# Side-chain edits to a minibinder against a polymerase nucleotidyl transferase domain

The target was the polymerase nucleotidyl transferase domain-containing protein of Candidatus Lokiarchaeota archaeon.

Target sequence: MKRRKALTTERKSDVIDYLKEFVEQIKIRLELECVILYGSRARGDYQPHSDIDLMVIGNFDKPFFDRADYIYEKYNWNWGMDVLCYTPEEFEVQFKKGVVSALDSIYEGICIYGESFFKKYRDKLKILKSRGLRKDPPVWILPKSMTLD

Starting minibinder: MSDDIFKIPVPSDLFTAEELERIAQEAEARYPGAGFRYWEDEDGRQKIIFDRNHPDFDAATEYLKELLYAELAR

Computed backbone of the complex, before any changes:
């Protein structure tokens, strides 16, 4: 397996272009709803060896910790990858609980695939923020009534 | 750093830090020298990390998954 040589500066557009091609490859076997690049690579504050943080939402039928195996098998890039694989229903639960990875993926993320799903959650997040949800990095601060309702 | 370290992201609503620290310790006892550690990154995301180059990497990965599934079943 040949590795692509890293450029002197890694650019956000290079990562996005690779990931778009990568998504087309994994769609052959995976029924995908949404794929989101998030974390430092999406924000632009990454270090040269920072991992790619990827949220993959799809119709997974395997147990949680076994879902990424196929994704890692097809991944062929010089950067490490952290991937969370959720069904749409699981992602909804994570988002409603205010789990940091779910909120971050929608807040700072770049949609690689599944723009209508992504926009739905961007709209939901906008409403929550208008009601007082805010990020105080690295945590999200939820108004008491929002979480307990 | 990422070339030598494998990271398994762990949902924060399913495990406490204490549980993940115990799981990492148990994995390290079974695969000494793998360097299993609980890690919370600067974005507040929980992971278990260990040496990607460990000679028994595949078996160690499957053992870690077994421990994680066993904890969820409790």
């Amino acid at each position: 397996m040949k590795r692509r040589k890293a450029l002197t500066t890694e650019r956000k557009s290079d990562v996005i272009d690779y990931l778009k091609e990568f998504v087309e490859q994994i769609k052959i076997r995976l029924e995908l709803e949404c794929v989101i690049l998030y974390g430092s690579r999406a924000r632009g504050d990454y270090q040269p060896h920072s991992d790619i943080d990827l949220m993959v939402i799809g119709n997974f039928d395997k147990p949680f910790f076994d879902r990424a195996d196929y994704i890692y098998e097809k991944y062929n890039w010089n950067w490490g990858m952290d991937v969370l694989c959720y069904t749409p229903e699981e992602f909804e639960v994570q988002f409603k609980k205010g789990v940091v990875s779910a909120l971050d993926s929608i807040y700072e993320g770049i949609c690689i695939y599944g723009e209508s799903f992504f926009k739905k959650y961007r709209d939901k997040l906008k409403i929550l923020k208008s009601r007082g949800l805010r990020k105080d990095p690295p945590v999200w601060i939820l108004p008491k009534s929002m979480t307990l309702d | 750093m990422s070339d030598d370290i494998f990271k398994i992201p762990v949902p924060s609503d399913l495990f406490t830090a204490e549980e993940l620290e115990r799981i990492a310790q148990e994995a390290e006892a079974r695969y000494p020298g793998a360097g299993f550690r609980y890690w919370e990154d600067e974005d507040g995301r929980q992971k278990i990390i260990f040496d990607r180059n460990h000679p028994d990497f595949d078996a160690a990965t499957e053992y870690l998954k077994e421990l994680l599934y066993a904890e969820l079943a409790r």

Binding was never measured, and every structure and outcome described here is a computational prediction.

## 1. L68I

The first edit exchanged L68, which lay against target F65 in the binder's second helix, for its isomer isoleucine. This variant underperformed the starting design in silico, so that design remained the reference, the best sequence so far. I68 still reached F65, but the surrounding packing shifted: binder V10 and L14 gained contact with the ring and binder F15 lost it. A β-branched side chain may have suited this helical position less well than leucine.

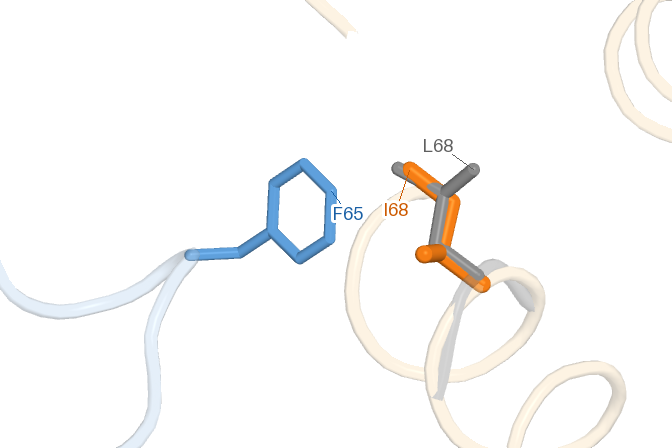
L68I beside target F65, with the old side chain in gray, the new one in orange and the target in blue. Each close-up shows one of several predicted models, with close polar atoms joined by dashes; the text counts only contacts that most of the models share.

## 2. E40L

Binder E40, in the second strand, had no persistent contact with the target. With leucine there, the variant outperformed the reference in silico and replaced it. L40 made no lasting contact either, so the interface did not explain the gain. Leucine favors strands more than glutamate does and may have steadied the binder's own sheet.

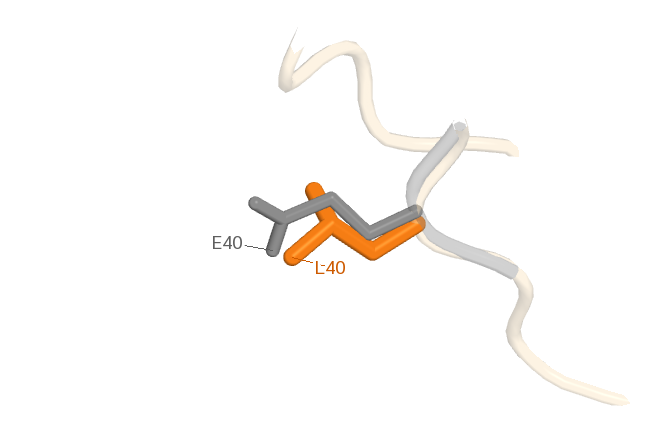
E40L, with no target residue near enough to be drawn.

## 3. I8L/E42L/K65A/L68K

Three of these edits fell on binder residues that packed against target F65: I8 in the first strand, and K65 and L68 in the second helix. K65 also formed salt bridges with target D66 and D69, while E42, in a loop, only grazed target P138. The variant underperformed by a wide margin in silico and was dropped. No reliable binding mode emerged. Disturbing three partners of F65 while removing two salt bridges was a plausible cause, though no single edit could be blamed.

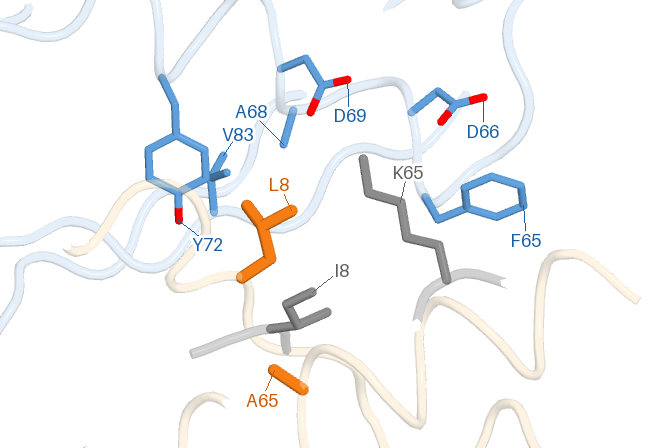
I8L and K65A near target F65, D66, D69 and Y72.

## 4. D3E/F6V/P11E/Y69W

In the reference, binder D3 brushed target N78, F6 rested on target Y72, and P11 on target F64. Binder Y69 packed against target P63, F65 and D66, hydrogen bonding to the backbone of the last two and to the D66 side chain. In silico, the combination greatly underperformed, and it was not kept. The model could not place it on the target with confidence. A charge beside F64, a shorter partner for Y72 and the loss of the tyrosine hydroxyl could each have contributed.

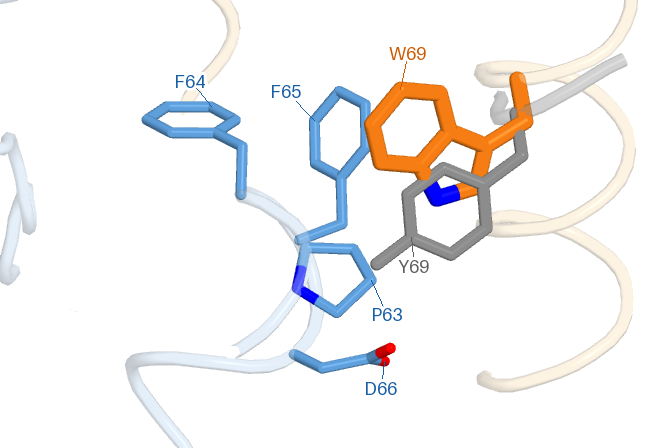
Y69W with target P63, F64, F65 and D66.

## 5. P9E/P11D

Two binder prolines became acids: P9, which lay on target D82 and L84 in the first strand, and P11, which met target F64 from the following loop. The variant severely underperformed the reference in silico and was discarded. Its position on the target was uncertain. The edits probably put negative charge against a largely hydrophobic surface and near the acidic D82, while also loosening a backbone that the prolines had restrained.

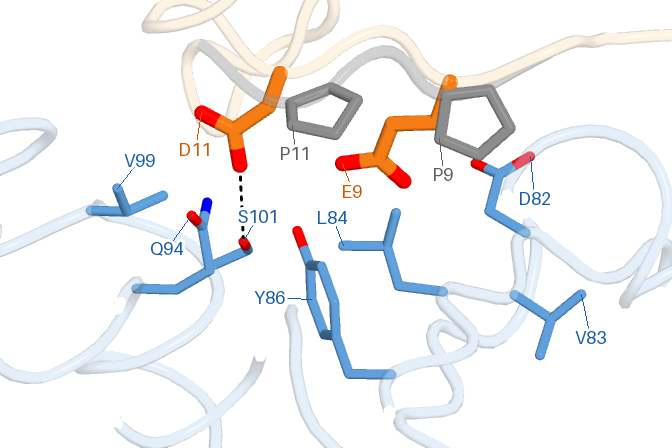
P9E and P11D near target D82, L84, Y86 and V99.

## 6. K7P/D13N/L14M/R45Y

Binder K7 had contacted target D51 and D82, forming a salt bridge with D51. In the loop beyond, D13 hydrogen bonded to target Q94, packed on K97 and V99, and paired with the charge of K97, whereas L14 had no regular partner. R45, in the third strand, lay on target Y38 and bridged to D53, D104 and E108, close to the like charge of target R43.

Together the four edits outperformed the reference in silico, and all were carried forward. P7 retained the D82 contact, N13 kept everything but the salt bridge, and M14 reached target F64. Y45 packed against target Y38, D53, V100, S101 and D104 and hydrogen bonded to D104. Binder P11 also gained target L84 and Y86, although binder D41 came near the like charge of target D53. Broader packing may have outweighed the lost salt bridges, but the credit could not be divided among the edits.

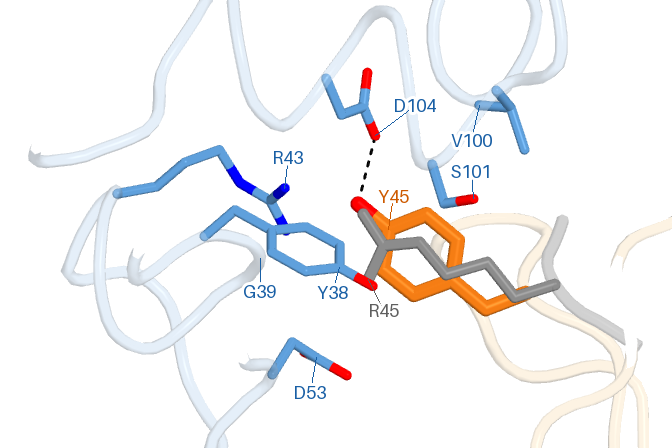
R45Y among target Y38, R43, D53, V100, S101 and D104.

## 7. D43I

Binder D43, a loop residue, formed a salt bridge with target R43 while sitting near the acidic target D53. Isoleucine in its place underperformed heavily in silico, and the aspartate stayed. I43 only skimmed target R43, V100 and P138. Further away, binder P11 lost target Y86 and binder N13 lost its packing on target K97. The salt bridge apparently mattered more than any repulsion from D53, and may have helped to hold the binder in register.

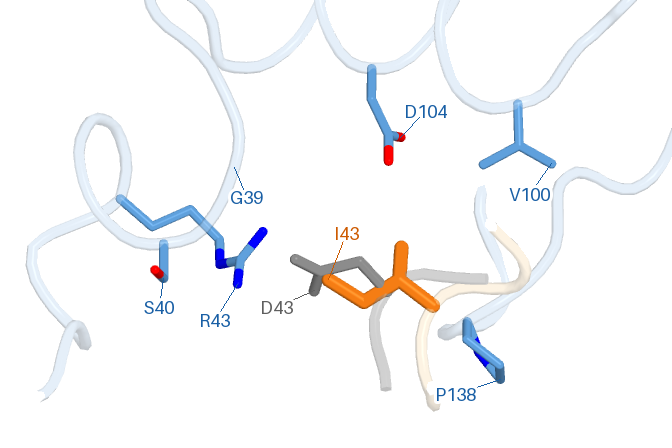
D43I near target R43, V100, D104 and P138.

## 8. F6L/M14V

Each edit shortened a binder side chain that leaned on an aromatic ring, F6 on target Y72 and M14 on target F64. Relative to the reference, the pair strongly underperformed in silico and was set aside. No dependable complex was obtained. Weakening two separate hydrophobic contacts at once may have been too costly, although neither edit was tested alone.

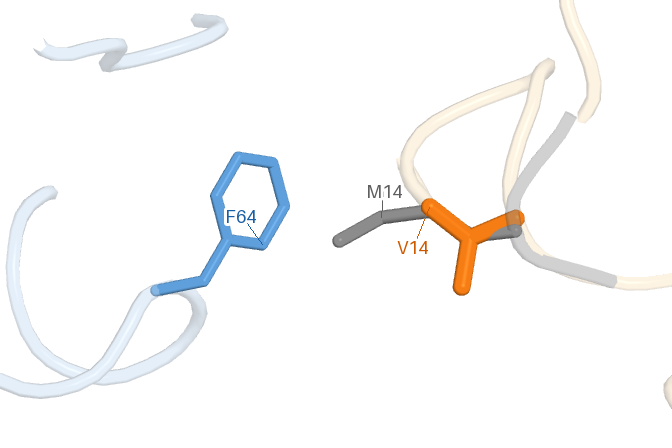
M14V beside target F64, with the variant superimposed on the earlier design's pose.

## 9. E42L

This edit, earlier part of variant 3, was now made alone at the binder loop residue that grazed target P138. The variant performed on a par with the reference in silico and was not adopted. L42 touched P138 just as lightly, and binder N13 lost its hydrogen bond to target Q94. Position 42 seemed peripheral, which suggested that the other three edits accounted for the result of variant 3.

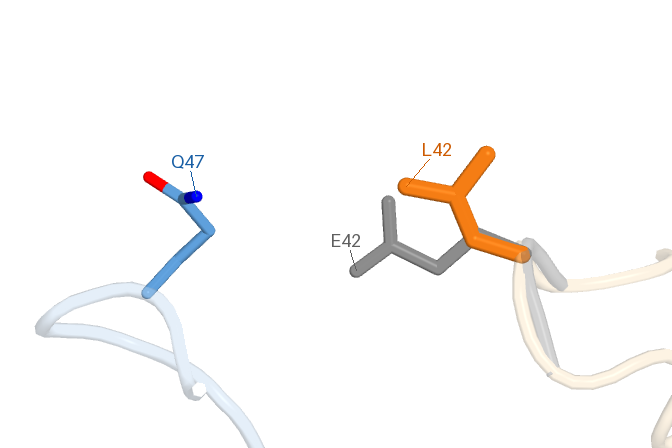
E42L with target Q47.

## 10. F15L/D58P

Binder F15 packed against target F65 from the loop after the first strand, and binder D58, in the second helix, had no stable target contact. The double edit outperformed in silico and became the new reference. Neither L15 nor P58 held a contact with the target, so the gain had no evident source at the interface. Less crowding around F65 or a more rigid start to the helix were possible, unseparated explanations.

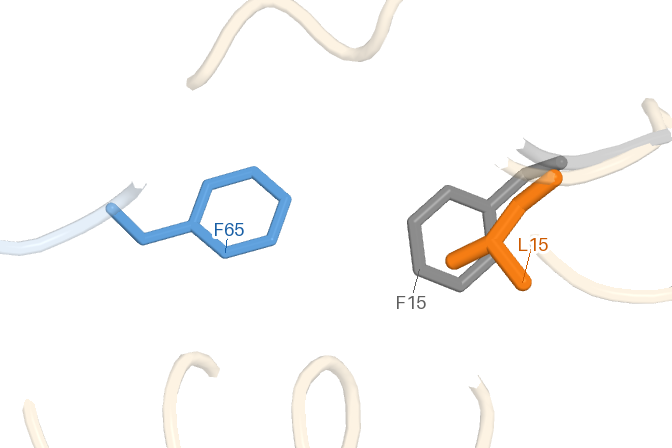
F15L next to target F65.

## 11. Y69L

Leucine replaced binder Y69, which both packed on target P63, F65 and D66 and hydrogen bonded to F65 and D66. The reference was retained, as the variant underperformed it in silico. L69 still touched P63 and F65 but made none of the hydrogen bonds. Binder L72 gained contact with F65, while binder M14 lost it. Hydrophobic bulk alone seemed insufficient where the target offered polar backbone groups and a carboxylate to a hydroxyl.

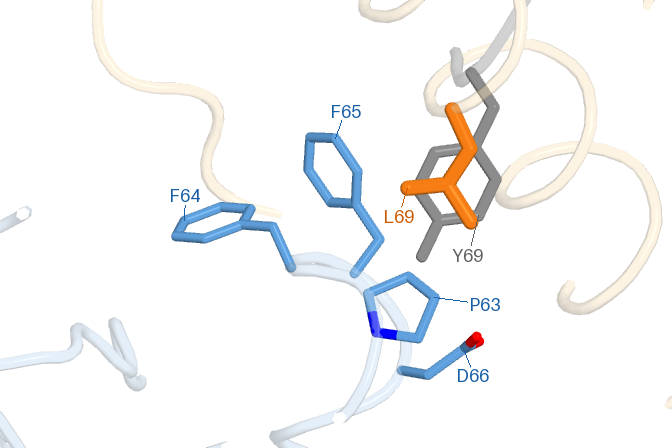
Y69L beside target P63, F64, F65 and D66.

## 12. Y45R

Binder Y45, which spanned target Y38, D53, V100, S101 and D104, was returned to the starting arginine. In silico the two sequences performed about equally, and tyrosine was kept. R45 packed on Y38 and restored the salt bridges to target D53, D104 and E108, at the price of approaching target R43. Binder P11 lost target Y86. This acidic site appeared to accept either charge pairing or aromatic packing with a hydrogen bond.

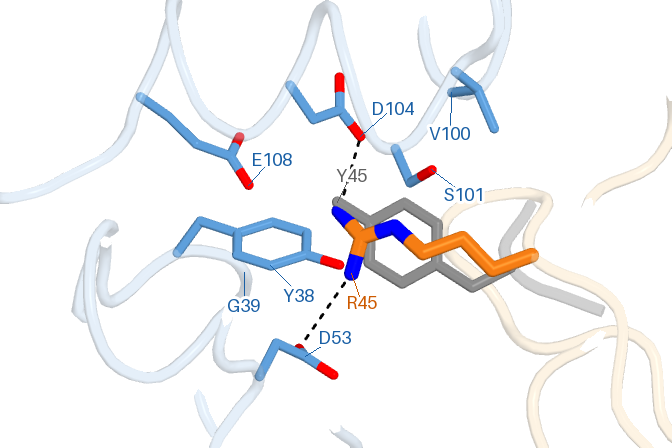
Y45R among target Y38, D53, V100, S101, D104 and E108.

## 13. N13D/Y45R

The same edit at binder Y45 was combined with a reversion of binder N13, which hydrogen bonded to target Q94 and packed on K97 and V99. This variant also roughly matched the reference in silico and did not displace it. D13 kept those contacts and regained the K97 salt bridge, while R45 lay on target Y38 and bridged to D53 and D104. Since undoing both edits made little difference, the gain in variant 6 may have owed more to K7P or L14M, though the background had since changed.

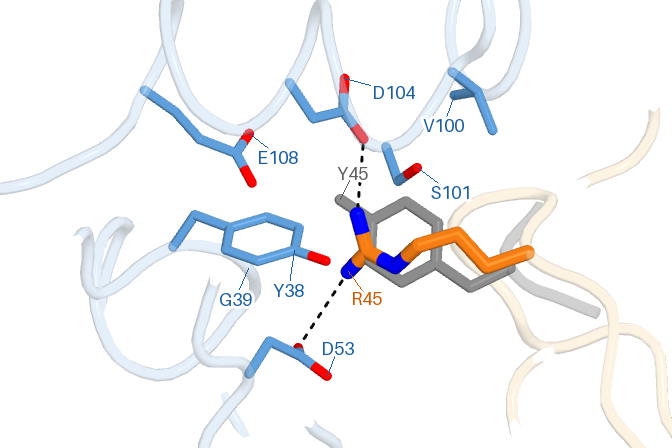
Y45R in the double variant, near target Y38, D53, D104 and E108.

## 14. Y45V

Here a small hydrophobic residue replaced binder Y45, with its broad packing and its hydrogen bond to target D104. Valine underperformed in silico and was not carried forward. V45 touched only target L84, and binder P9, P11 and N13 lost target D82, L84 and V99, respectively. Binder M1 reached target D51, and binder E42 paired with target R43 while nearing the like charge of target D45. Unlike tyrosine and arginine, valine probably lacked the length and polar tip needed to engage D53 and D104.

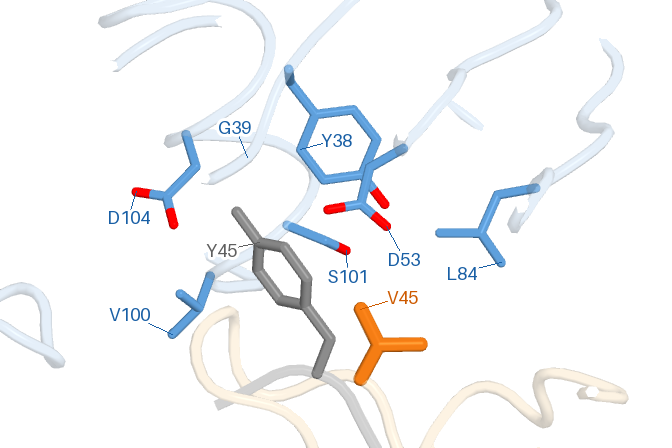
Y45V with target Y38, D53, L84 and D104.

## 15. F6Y

This edit added a hydroxyl to binder F6, the first-strand partner of target Y72. Performance in silico was essentially unchanged, and the reference stood. Y6 packed on Y72 as before, and the hydroxyl found no new partner, which probably explained its lack of effect.

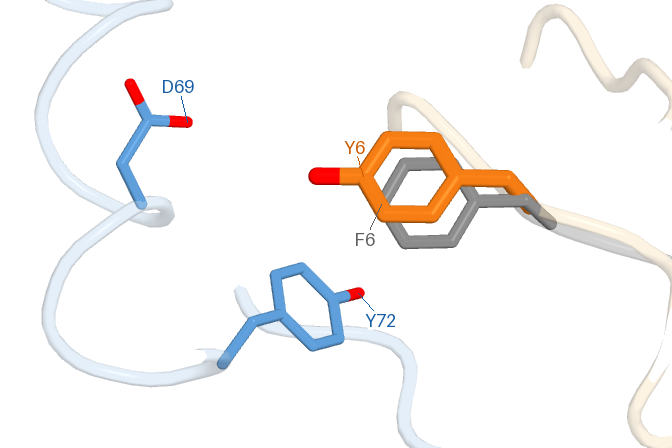
F6Y near target D69 and Y72.

## 16. F6M

The ring of binder F6, resting on target Y72, was exchanged for a flexible methionine. The variant came out about level with the reference in silico, so phenylalanine remained. M6 preserved the Y72 contact, suggesting that a long nonpolar side chain could serve without being aromatic.

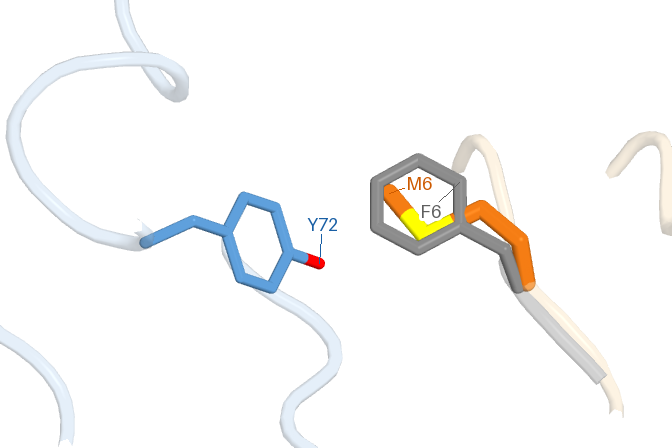
F6M against target Y72.

## What the predictions favor

The best design overall was variant 10, which carried K7P/D13N/L14M/F15L/E40L/R45Y/D58P. It far outperformed the starting design in silico, and its interface was predicted with confidence.

Final minibinder: MSDDIFPIPVPSNMLTAEELERIAQEAEARYPGAGFRYWLDEDGYQKIIFDRNHPDFPAATEYLKELLYAELAR

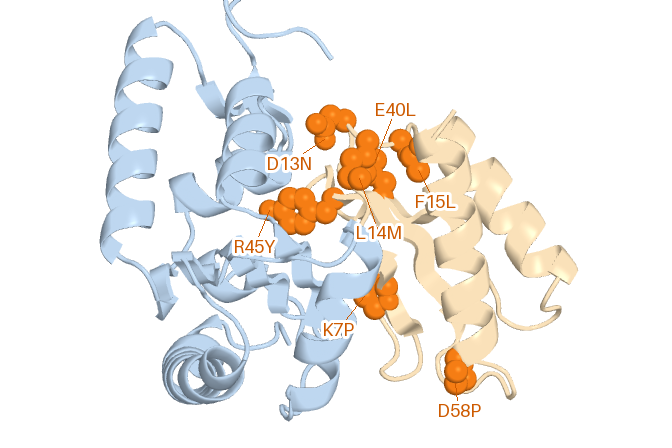
The final complex, with the target in pale blue, the binder in pale orange and side chains that differ from the start as orange spheres.

The predictions favored hydrophobic cover for target F64 and F65, supplied by binder I8, V10, P11, M14 and L68, with leucine preferred to isoleucine at 68. On the same helix, binder Y69 combined packing with hydrogen bonds to target F65 and D66, and binder K65 paired with target D66 and D69. Binder P7, P9 and P11 lay along target D82, L84 and Y86, with binder K47 balancing the charge of D82. Target Y72 accepted phenylalanine, tyrosine or methionine at binder position 6.

On the polar side, the predictions favored an aspartate at binder position 43 facing target R43, and a long side chain with a polar tip, tyrosine or arginine, at position 45 reaching target D53 and D104. Asparagine or aspartate served at binder position 13 beside target Q94 and K97. Edits away from the interface could also help, as E40L did.

The predictions disfavored isoleucine at 43, valine at 45 and leucine at 69, each of which removed a polar interaction. On the evidence of combined edits only, they also disfavored acids in place of P9 and P11, shortening positions 6 and 14 together, and disturbing several partners of target F65 at once.